# What a NifU Domain Asks of a Nanobody

At the heart of this site is a methionine on a helix: long, flexible, greasy and within reach of several of the nanobody's loops. More methionines lie nearby, along with a pair of cysteines, and charged and polar residues ring the patch. The target is the NifU C-terminal domain-containing protein from a Deltaproteobacteria bacterium, and NifU proteins help assemble iron-sulfur clusters. Every complex and every verdict below is computed; nothing here has been measured in a lab.

Target sequence: MTATADGVVDQVVSQFNEIVKPDGGSVSFVSANDGILRVRYAPGKNEECETCVMTPEALAGMIKDMVMTLDPSITDVEVQS

Starting nanobody sequence: QVQLQESGGGLVQPGGSLRLSCAASGSSFYRIGEGWYRQAPGKQREQVATIFFNGYTKYADSVKGRFTISRDNAKNTVYLQMNSLKPEDTAVYYCNARDFILGGPGLESWGQGTQVTVSS

The central methionine is the target's Met62. In the starting model, the binder's second loop, CDR2, covers it with Phe52, Phe53, Asn54 and Tyr56. CDR1 sits over Met66 and its neighbors, while CDR3 runs along the helix carrying Gln11 and Gln15, with the binder's Phe100 against both. At the edge, the binder's Lys58 forms a salt bridge with the target's Asp23. This design is the first template; a later one takes its place only if it is predicted to bind better.

## Phe52→Leu, Leu102→Val and Gly106→Gln

Can a smaller greasy residue stand in for an aromatic one in CDR2? Phe52 packs against the target's Ile19, Met54 and Met62. The other two replacements are in CDR3, where Leu102 lightly meets Val8 and Gln11, and Gly106 grazes Gln15.

The trio comes out far behind in the prediction, and the template stays. The model finds no convincing placement for the binder, so there are no new contacts to read. Losing the ring at 52 may contribute, but three changes came together.

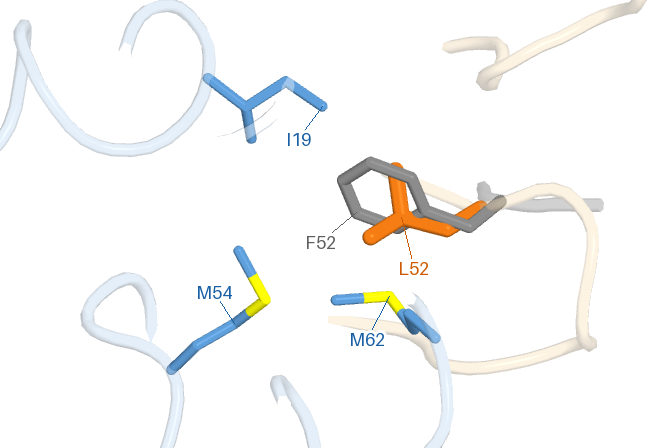
Phe52→Leu near the target's Ile19, Met54 and Met62, with the old side chain in gray, the new one in orange and the target in blue. Each close-up shows one of several predicted models, with close polar atoms joined by dashes; the discussion ignores those that don't recur across predictions.

## Tyr56→Trp and Gly106→Leu

What happens when two contact points get larger? In CDR2, Tyr56 packs against the target's Met54, Ala58 and Met62. In CDR3, Gly106 has almost no side chain to offer Gln15.

This pair comes out ahead in the prediction and becomes the template. Trp56 now covers Val53, Met54 and Ala58, giving up Met62, and Leu106 packs on Gln15 and Ile19. Some hydrogen bonds at the edge disappear, including one from Lys58 to the backbone of Cys52. The likely gain is added greasy surface, though the step can't say which replacement matters more.

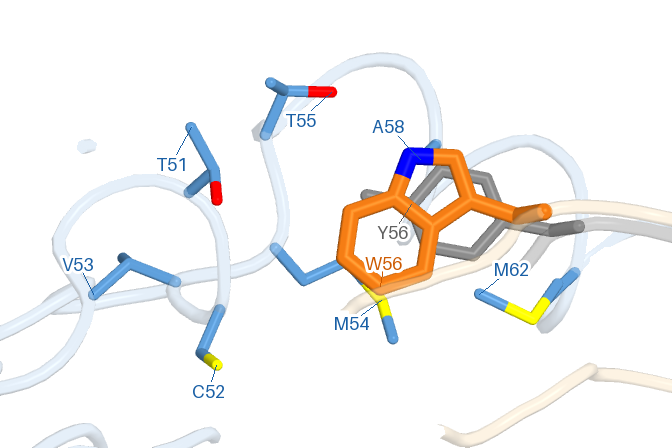
Tyr56→Trp beside the target's Val53, Met54, Ala58 and Met62.

## Phe52→Arg and Gly104→Ser

Would a positive charge be tolerated where Phe52 meets Ile19, Met54 and Met62? Alongside it, CDR3's Gly104, whose backbone hydrogen-bonds to the target's Gln15, becomes serine.

The step comes out far behind the template, which is kept. Again no reliable placement emerges. A charged side chain is probably a poor match for such a greasy pocket, but the serine arrived at the same time.

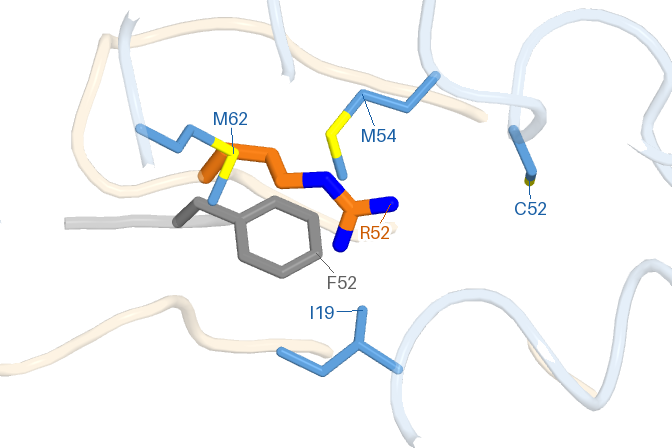
Phe52→Arg near the target's Ile19, Cys52, Met54 and Met62.

## Ile32→Phe, Tyr59→Phe and Gly103→Asp

Does CDR1 have room for a bigger side chain? Ile32 packs against the target's Ile19 and Met66. In CDR2, Tyr59 only brushes Cys49 and Cys52, and in CDR3 the backbone of Gly103 hydrogen-bonds to Gln11.

In the prediction, this version comes out far behind, so the template is unchanged. The model can't settle on how the binder sits. Phenylalanine may be too bulky at 32, yet the new negative charge at 103 could matter just as much.

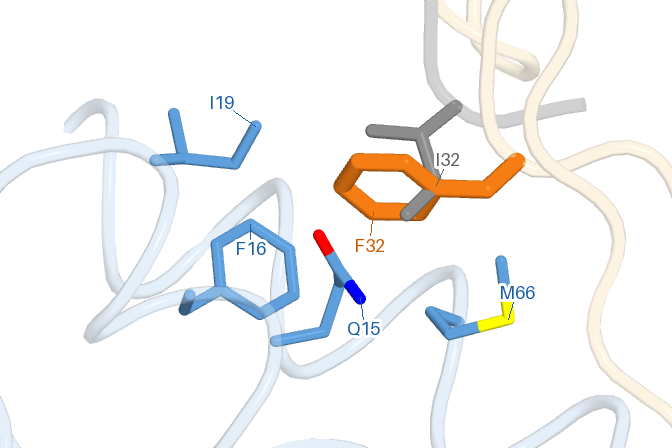
Ile32→Phe near the target's Gln15, Phe16, Ile19 and Met66.

## Phe52→Ile and Phe100→Met

Can two aromatic rings give way to flexible or branched greasy chains? Phe52 keeps its place over Ile19, Met54 and Met62. CDR3's Phe100 has the broadest reach in the interface, packing against Gln11, Val12, Gln15, Met66 and Leu70 of the target.

Far behind the template is where this one comes out in the prediction, and it is dropped. No trustworthy pose remains. Both replacements stay greasy but lose their rings, which hints that greasiness alone isn't enough.

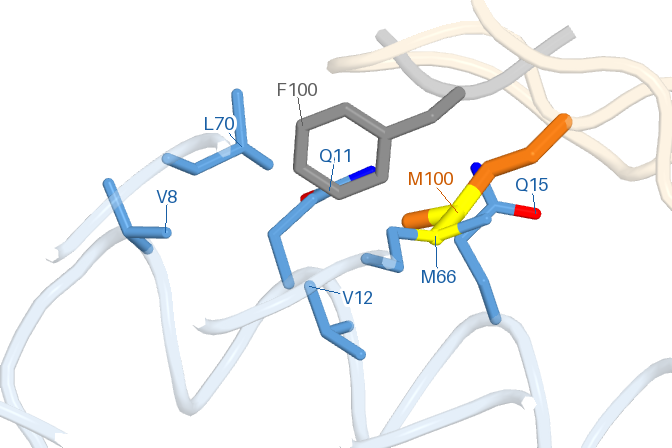
Phe100→Met near the target's Gln11, Val12, Gln15, Met66 and Leu70.

## Asn54→Ile and Leu102→Phe

Would more greasy bulk help at the rim of the contact? CDR2's Asn54 rests on the target's Met62, and CDR3's Leu102 lightly touches Val8 and Gln11.

The prediction puts the pair far behind, and the template carries on. Once more, the binder has no dependable position on the target. Both new side chains are bulkier than the old ones, so crowding is a plausible cause.

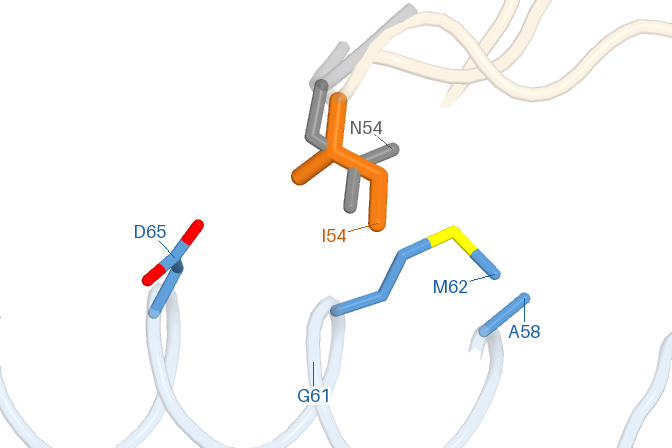
Asn54→Ile near the target's Ala58, Met62 and Asp65.

## Phe29→Val, Phe53→Tyr and Leu106→Ile

How do three modest swaps across three loops add up? CDR1's Phe29 packs on the target's Leu70, CDR2's Phe53 on Met62 and Asp65, and CDR3's Leu106 on Gln15 and Ile19.

They come out far behind in the prediction, leaving the template in place. This time the contacts can be read. Val29 loses steady touch with the target, and Ile106 keeps Gln15 but not Ile19. Tyr53 holds its neighbors and even adds a hydrogen bond to the backbone of Met62. The smaller side chain at 29 may simply fall short, but that hardly explains so large a drop.

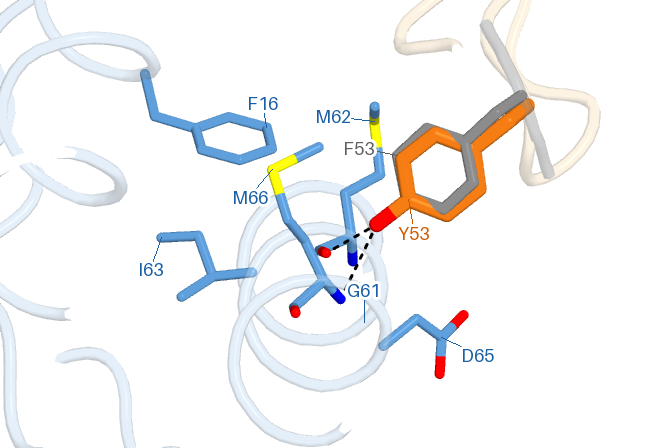
Phe53→Tyr near the target's Met62, Asp65 and Met66.

## Asn54→Arg, Phe100→Leu and Pro105→Lys

What if positive charge is added at two places while the broad CDR3 ring is removed? Asn54 sits on the target's Met62, Phe100 spans Gln11 to Leu70, and CDR3's Pro105 just reaches Gln15.

The step comes out far behind the template in the prediction and goes no further. The model gives no firm arrangement to inspect. A long charged chain is an unlikely partner for Met62, but the loss of the ring at 100 clouds the picture.

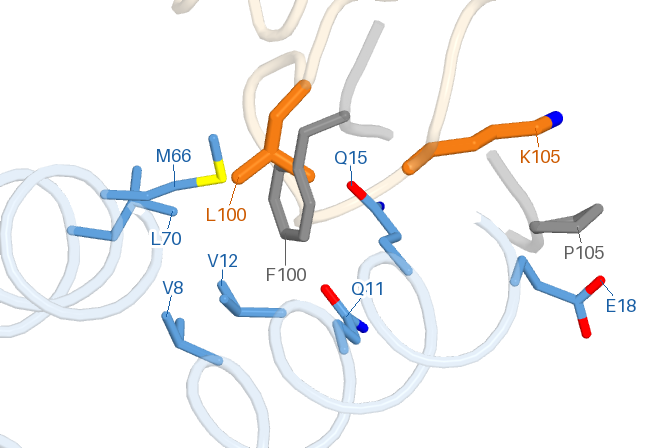
Phe100→Leu and Pro105→Lys near the target's Gln11, Val12, Gln15, Met66 and Leu70.

## Phe29→Tyr, Arg98→Gln and Gly104→Arg

Can residues at the edge change without upsetting the core? CDR1's Phe29 packs on the target's Leu70. In CDR3, Arg98 has no steady contact in the current template, and the backbone of Gly104 hydrogen-bonds to Gln15.

This version comes out ahead in the prediction and is the new template. Tyr29 loses its steady contact, and Gln98 barely meets Ile19. Arg104's backbone bonds to both Gln11 and Gln15, while Ile101's backbone bond moves from Gln15 to Gln11. These small shifts don't really account for the gain.

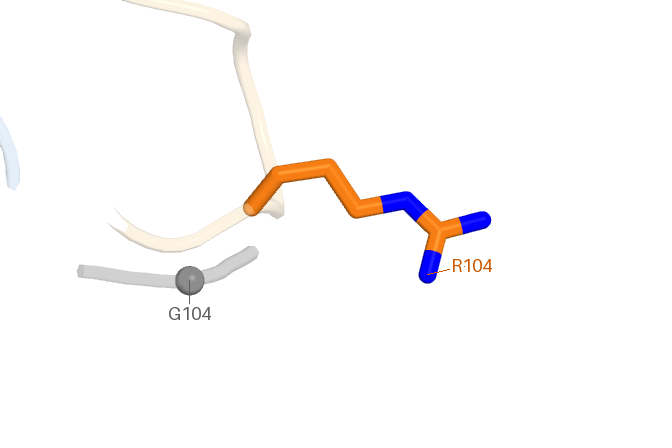
Gly104→Arg on the binder, with no target residue close enough to be drawn.

## Ile32→Ala, Phe100→Tyr and Leu102→Val

Is there slack in the greasy core? CDR1's Ile32 packs against the target's Phe16, Ile19 and Met66. Phe100 keeps its wide footprint in CDR3, and Leu102 packs on Val8.

The trio comes out far behind, and the template holds. No credible pose survives. Alanine and valine both offer less greasy surface than the residues they replace, a likely weakness, though tyrosine's added polarity may also count.

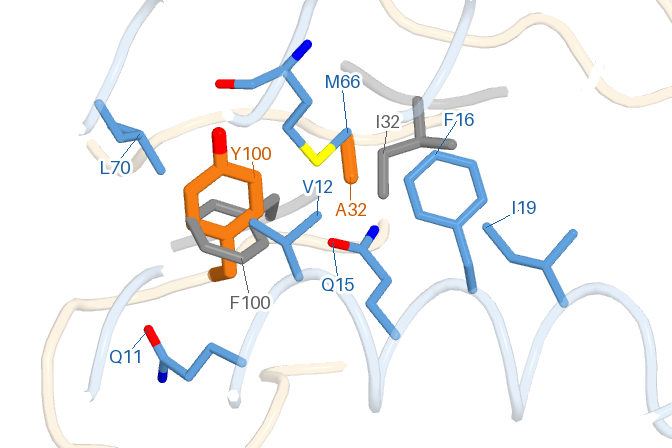
Ile32→Ala and Phe100→Tyr near the target's Gln11, Gln15, Phe16, Ile19 and Met66.

## Tyr30→Ile, Trp56→Tyr and Phe100→Leu

How much do the aromatic rings matter when one is lost from CDR1, one shrinks in CDR2 and one is lost from CDR3? Tyr30 packs on the target's Met66 and Thr69, Trp56 on Cys52, Val53, Met54 and Ala58, and Phe100 on its stretch from Gln11 to Leu70.

By a wide margin, the prediction has this step come out behind the template, which remains. Ile30 keeps only Met66, and Leu100 keeps only Gln15. Tyr56 returns to Met62 but drops Cys52 and Val53. The smaller side chains probably cover less of the target.

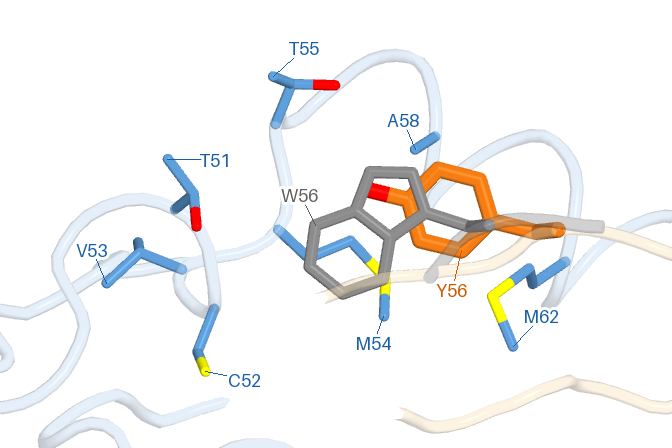
Trp56→Tyr near the target's Cys52, Val53, Met54, Ala58 and Met62.

## Trp56→Tyr and Leu106→Gly

What if the earlier exchange at 56 and 106 is undone in the current template? Trp56 packs on the target's Cys52, Val53, Met54 and Ala58, and Leu106 packs on Gln15.

The reversal comes out far behind in the prediction, so both larger residues stay. Tyr56 keeps only Ala58, and Gly106 scarcely touches Gln15. Some hydrogen bonds at the edge return, including Lys58's to the backbone of Cys52, without rescuing the design. Lost greasy surface is the likely reason, and this supports the pair without separating its members.

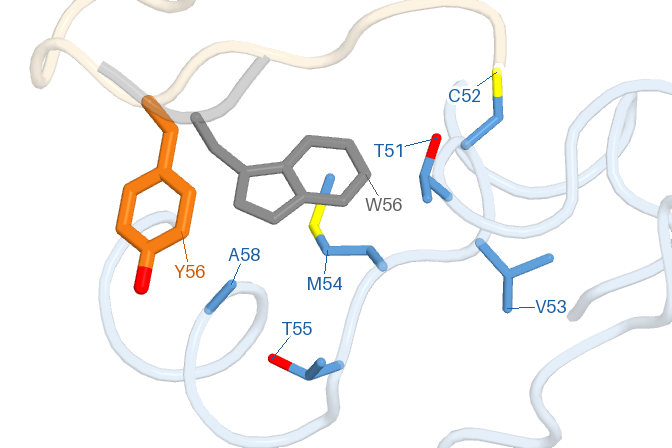
Trp56→Tyr near the target's Cys52, Val53, Met54 and Ala58.

## Tyr30→Ser and Phe100→Tyr

Can an extra hydroxyl at 100 offset a lost ring at 30? Tyr30 covers the target's Met66 and Thr69, while Phe100 packs along the helices from Gln11 to Leu70.

The pair comes out far behind, and the template stands. Ser30 has no steady contact. Tyr100 keeps all of Phe100's packing and gains a hydrogen bond to Gln11, so the bare space at 30 is the more visible loss. Even so, the contacts can't clear Tyr100 of blame.

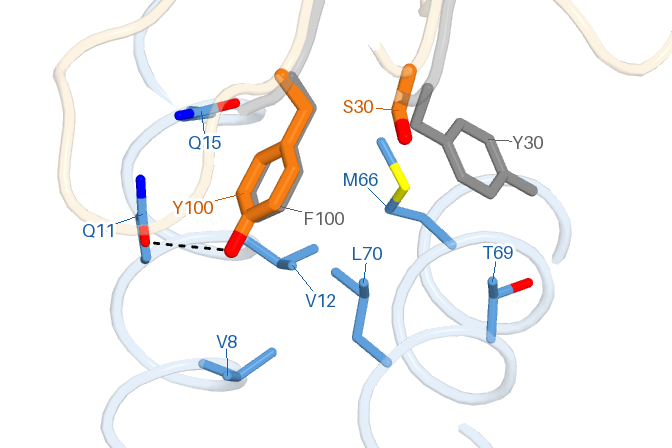
Tyr30→Ser and Phe100→Tyr near the target's Gln11, Gln15, Met66, Thr69 and Leu70.

## Phe100→Leu and Arg104→Gln

What does leucine do at 100 with only one companion change? Phe100 packs on the target's Gln11, Val12, Gln15, Met66 and Leu70. Arg104, also in CDR3, offers backbone hydrogen bonds to Gln11 and Gln15.

This comes out far behind the template in the prediction and is set aside. Leu100 loses Gln11 but keeps its other neighbors, and Gln104 keeps only the bond to Gln11. The missing ring may be costly, but so much contact survives that the size of the drop is not fully explained.

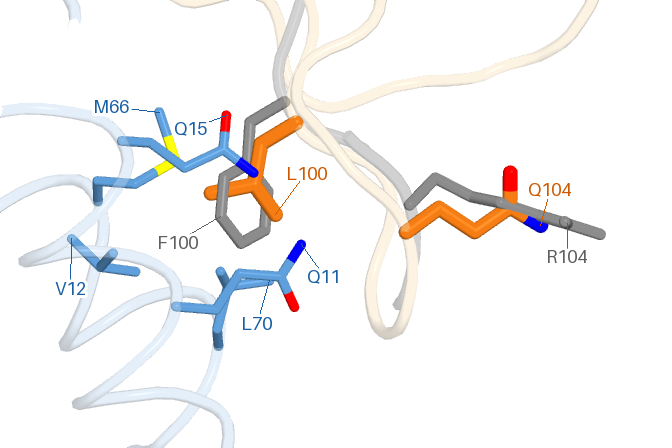
Phe100→Leu and Arg104→Gln near the target's Gln11, Val12, Gln15, Met66 and Leu70.

## Tyr30→Phe and Asn54→Ser

What changes when a hydroxyl is trimmed in CDR1 and a small polar residue gets smaller in CDR2? Tyr30 packs on the target's Met66 and Thr69, and Asn54 on Met62.

The pair comes out ahead in the prediction and becomes the template. Phe30 and Ser54 keep the same neighbors as before, so the contacts don't reveal the source of the gain. Phenylalanine's lower polarity may suit Met66 better.

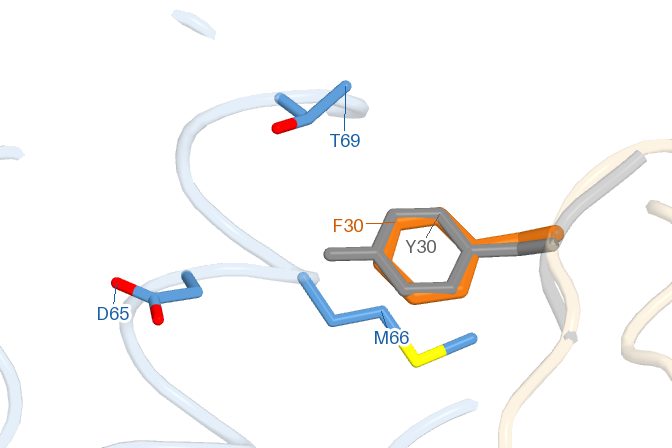
Tyr30→Phe near the target's Asp65, Met66 and Thr69.

## Phe53→Leu, Phe100→Leu and Ile101→Phe

Does it matter where the rings sit, if two are removed and one is added next door? CDR2's Phe53 packs on the target's Met62 and Asp65. Phe100 holds its usual broad patch, and the backbone of Ile101 hydrogen-bonds to Gln11.

The prediction has this version come out far behind, and the template is kept. Leu53 hardly touches Met62 and Met66, and Leu100 loses Gln11 and Leu70. Phe101 keeps the backbone bond, but its new ring adds no listed packing. A ring at 101 apparently doesn't replace those at 53 and 100.

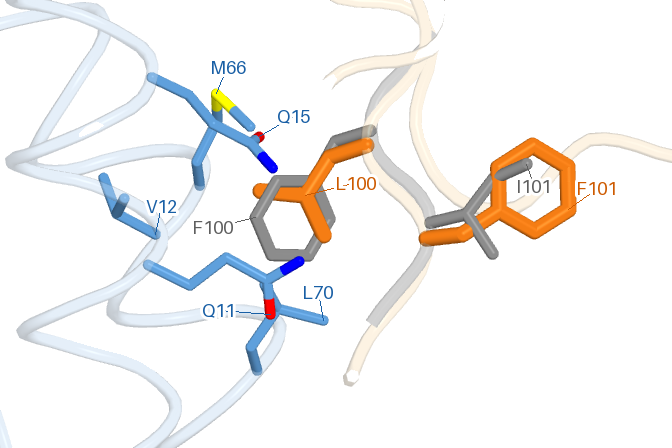
Phe100→Leu and Ile101→Phe near the target's Gln11, Val12, Gln15, Met66 and Leu70.

## The design that stands at the end

The best design is the template set by Tyr30→Phe and Asn54→Ser. It also carries Phe29→Tyr, Tyr56→Trp, Arg98→Gln, Gly104→Arg and Gly106→Leu, and it comes out far ahead of the starting nanobody in the prediction. Whether it binds in reality is unknown.

Final nanobody sequence: QVQLQESGGGLVQPGGSLRLSCAASGSSYFRIGEGWYRQAPGKQREQVATIFFSGWTKYADSVKGRFTISRDNAKNTVYLQMNSLKPEDTAVYYCNAQDFILGRPLLESWGQGTQVTVSS

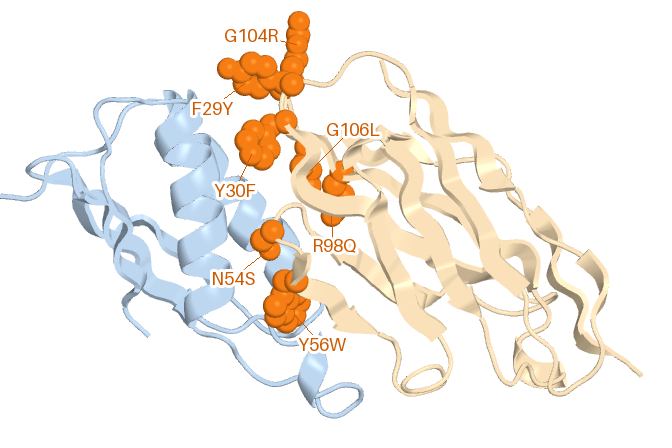
The whole final complex, with the target in pale blue, the binder in pale orange and the side chains that differ from the start as orange spheres.

## What this target wants from a binder

The predictions favor an aromatic, greasy core. Phe100 is its broadest contact, reaching Gln11, Val12, Gln15, Met66 and Leu70. Leucine, methionine and tyrosine there all came out far behind, though always with other changes. Phe52, over Ile19, Met54 and Met62, shows the same pattern with leucine, isoleucine and arginine. Keeping phenylalanine at both is the safer choice.

Around that core, position 30 favors an aromatic residue over Met66 and Thr69, with phenylalanine in the best design. Position 32 seems to want a mid-sized greasy residue: isoleucine stays, while steps with alanine or phenylalanine fell behind. Phe53 is also worth keeping. Tryptophan at 56 and leucine at 106 are favored as a pair. At 54, small and polar looks best against Met62, since steps with isoleucine or arginine fared badly.

At the edge, Lys58 suits Asp23 through opposite charge, and CDR3's backbone hydrogen bonds to Gln11 and Gln15 are worth preserving. Position 104 can carry arginine, but its side chain has no clear role. Above all, avoid putting charge into the methionine-rich patch or trading its rings for smaller chains. Because every step combined changes, these remain leanings to test one replacement at a time.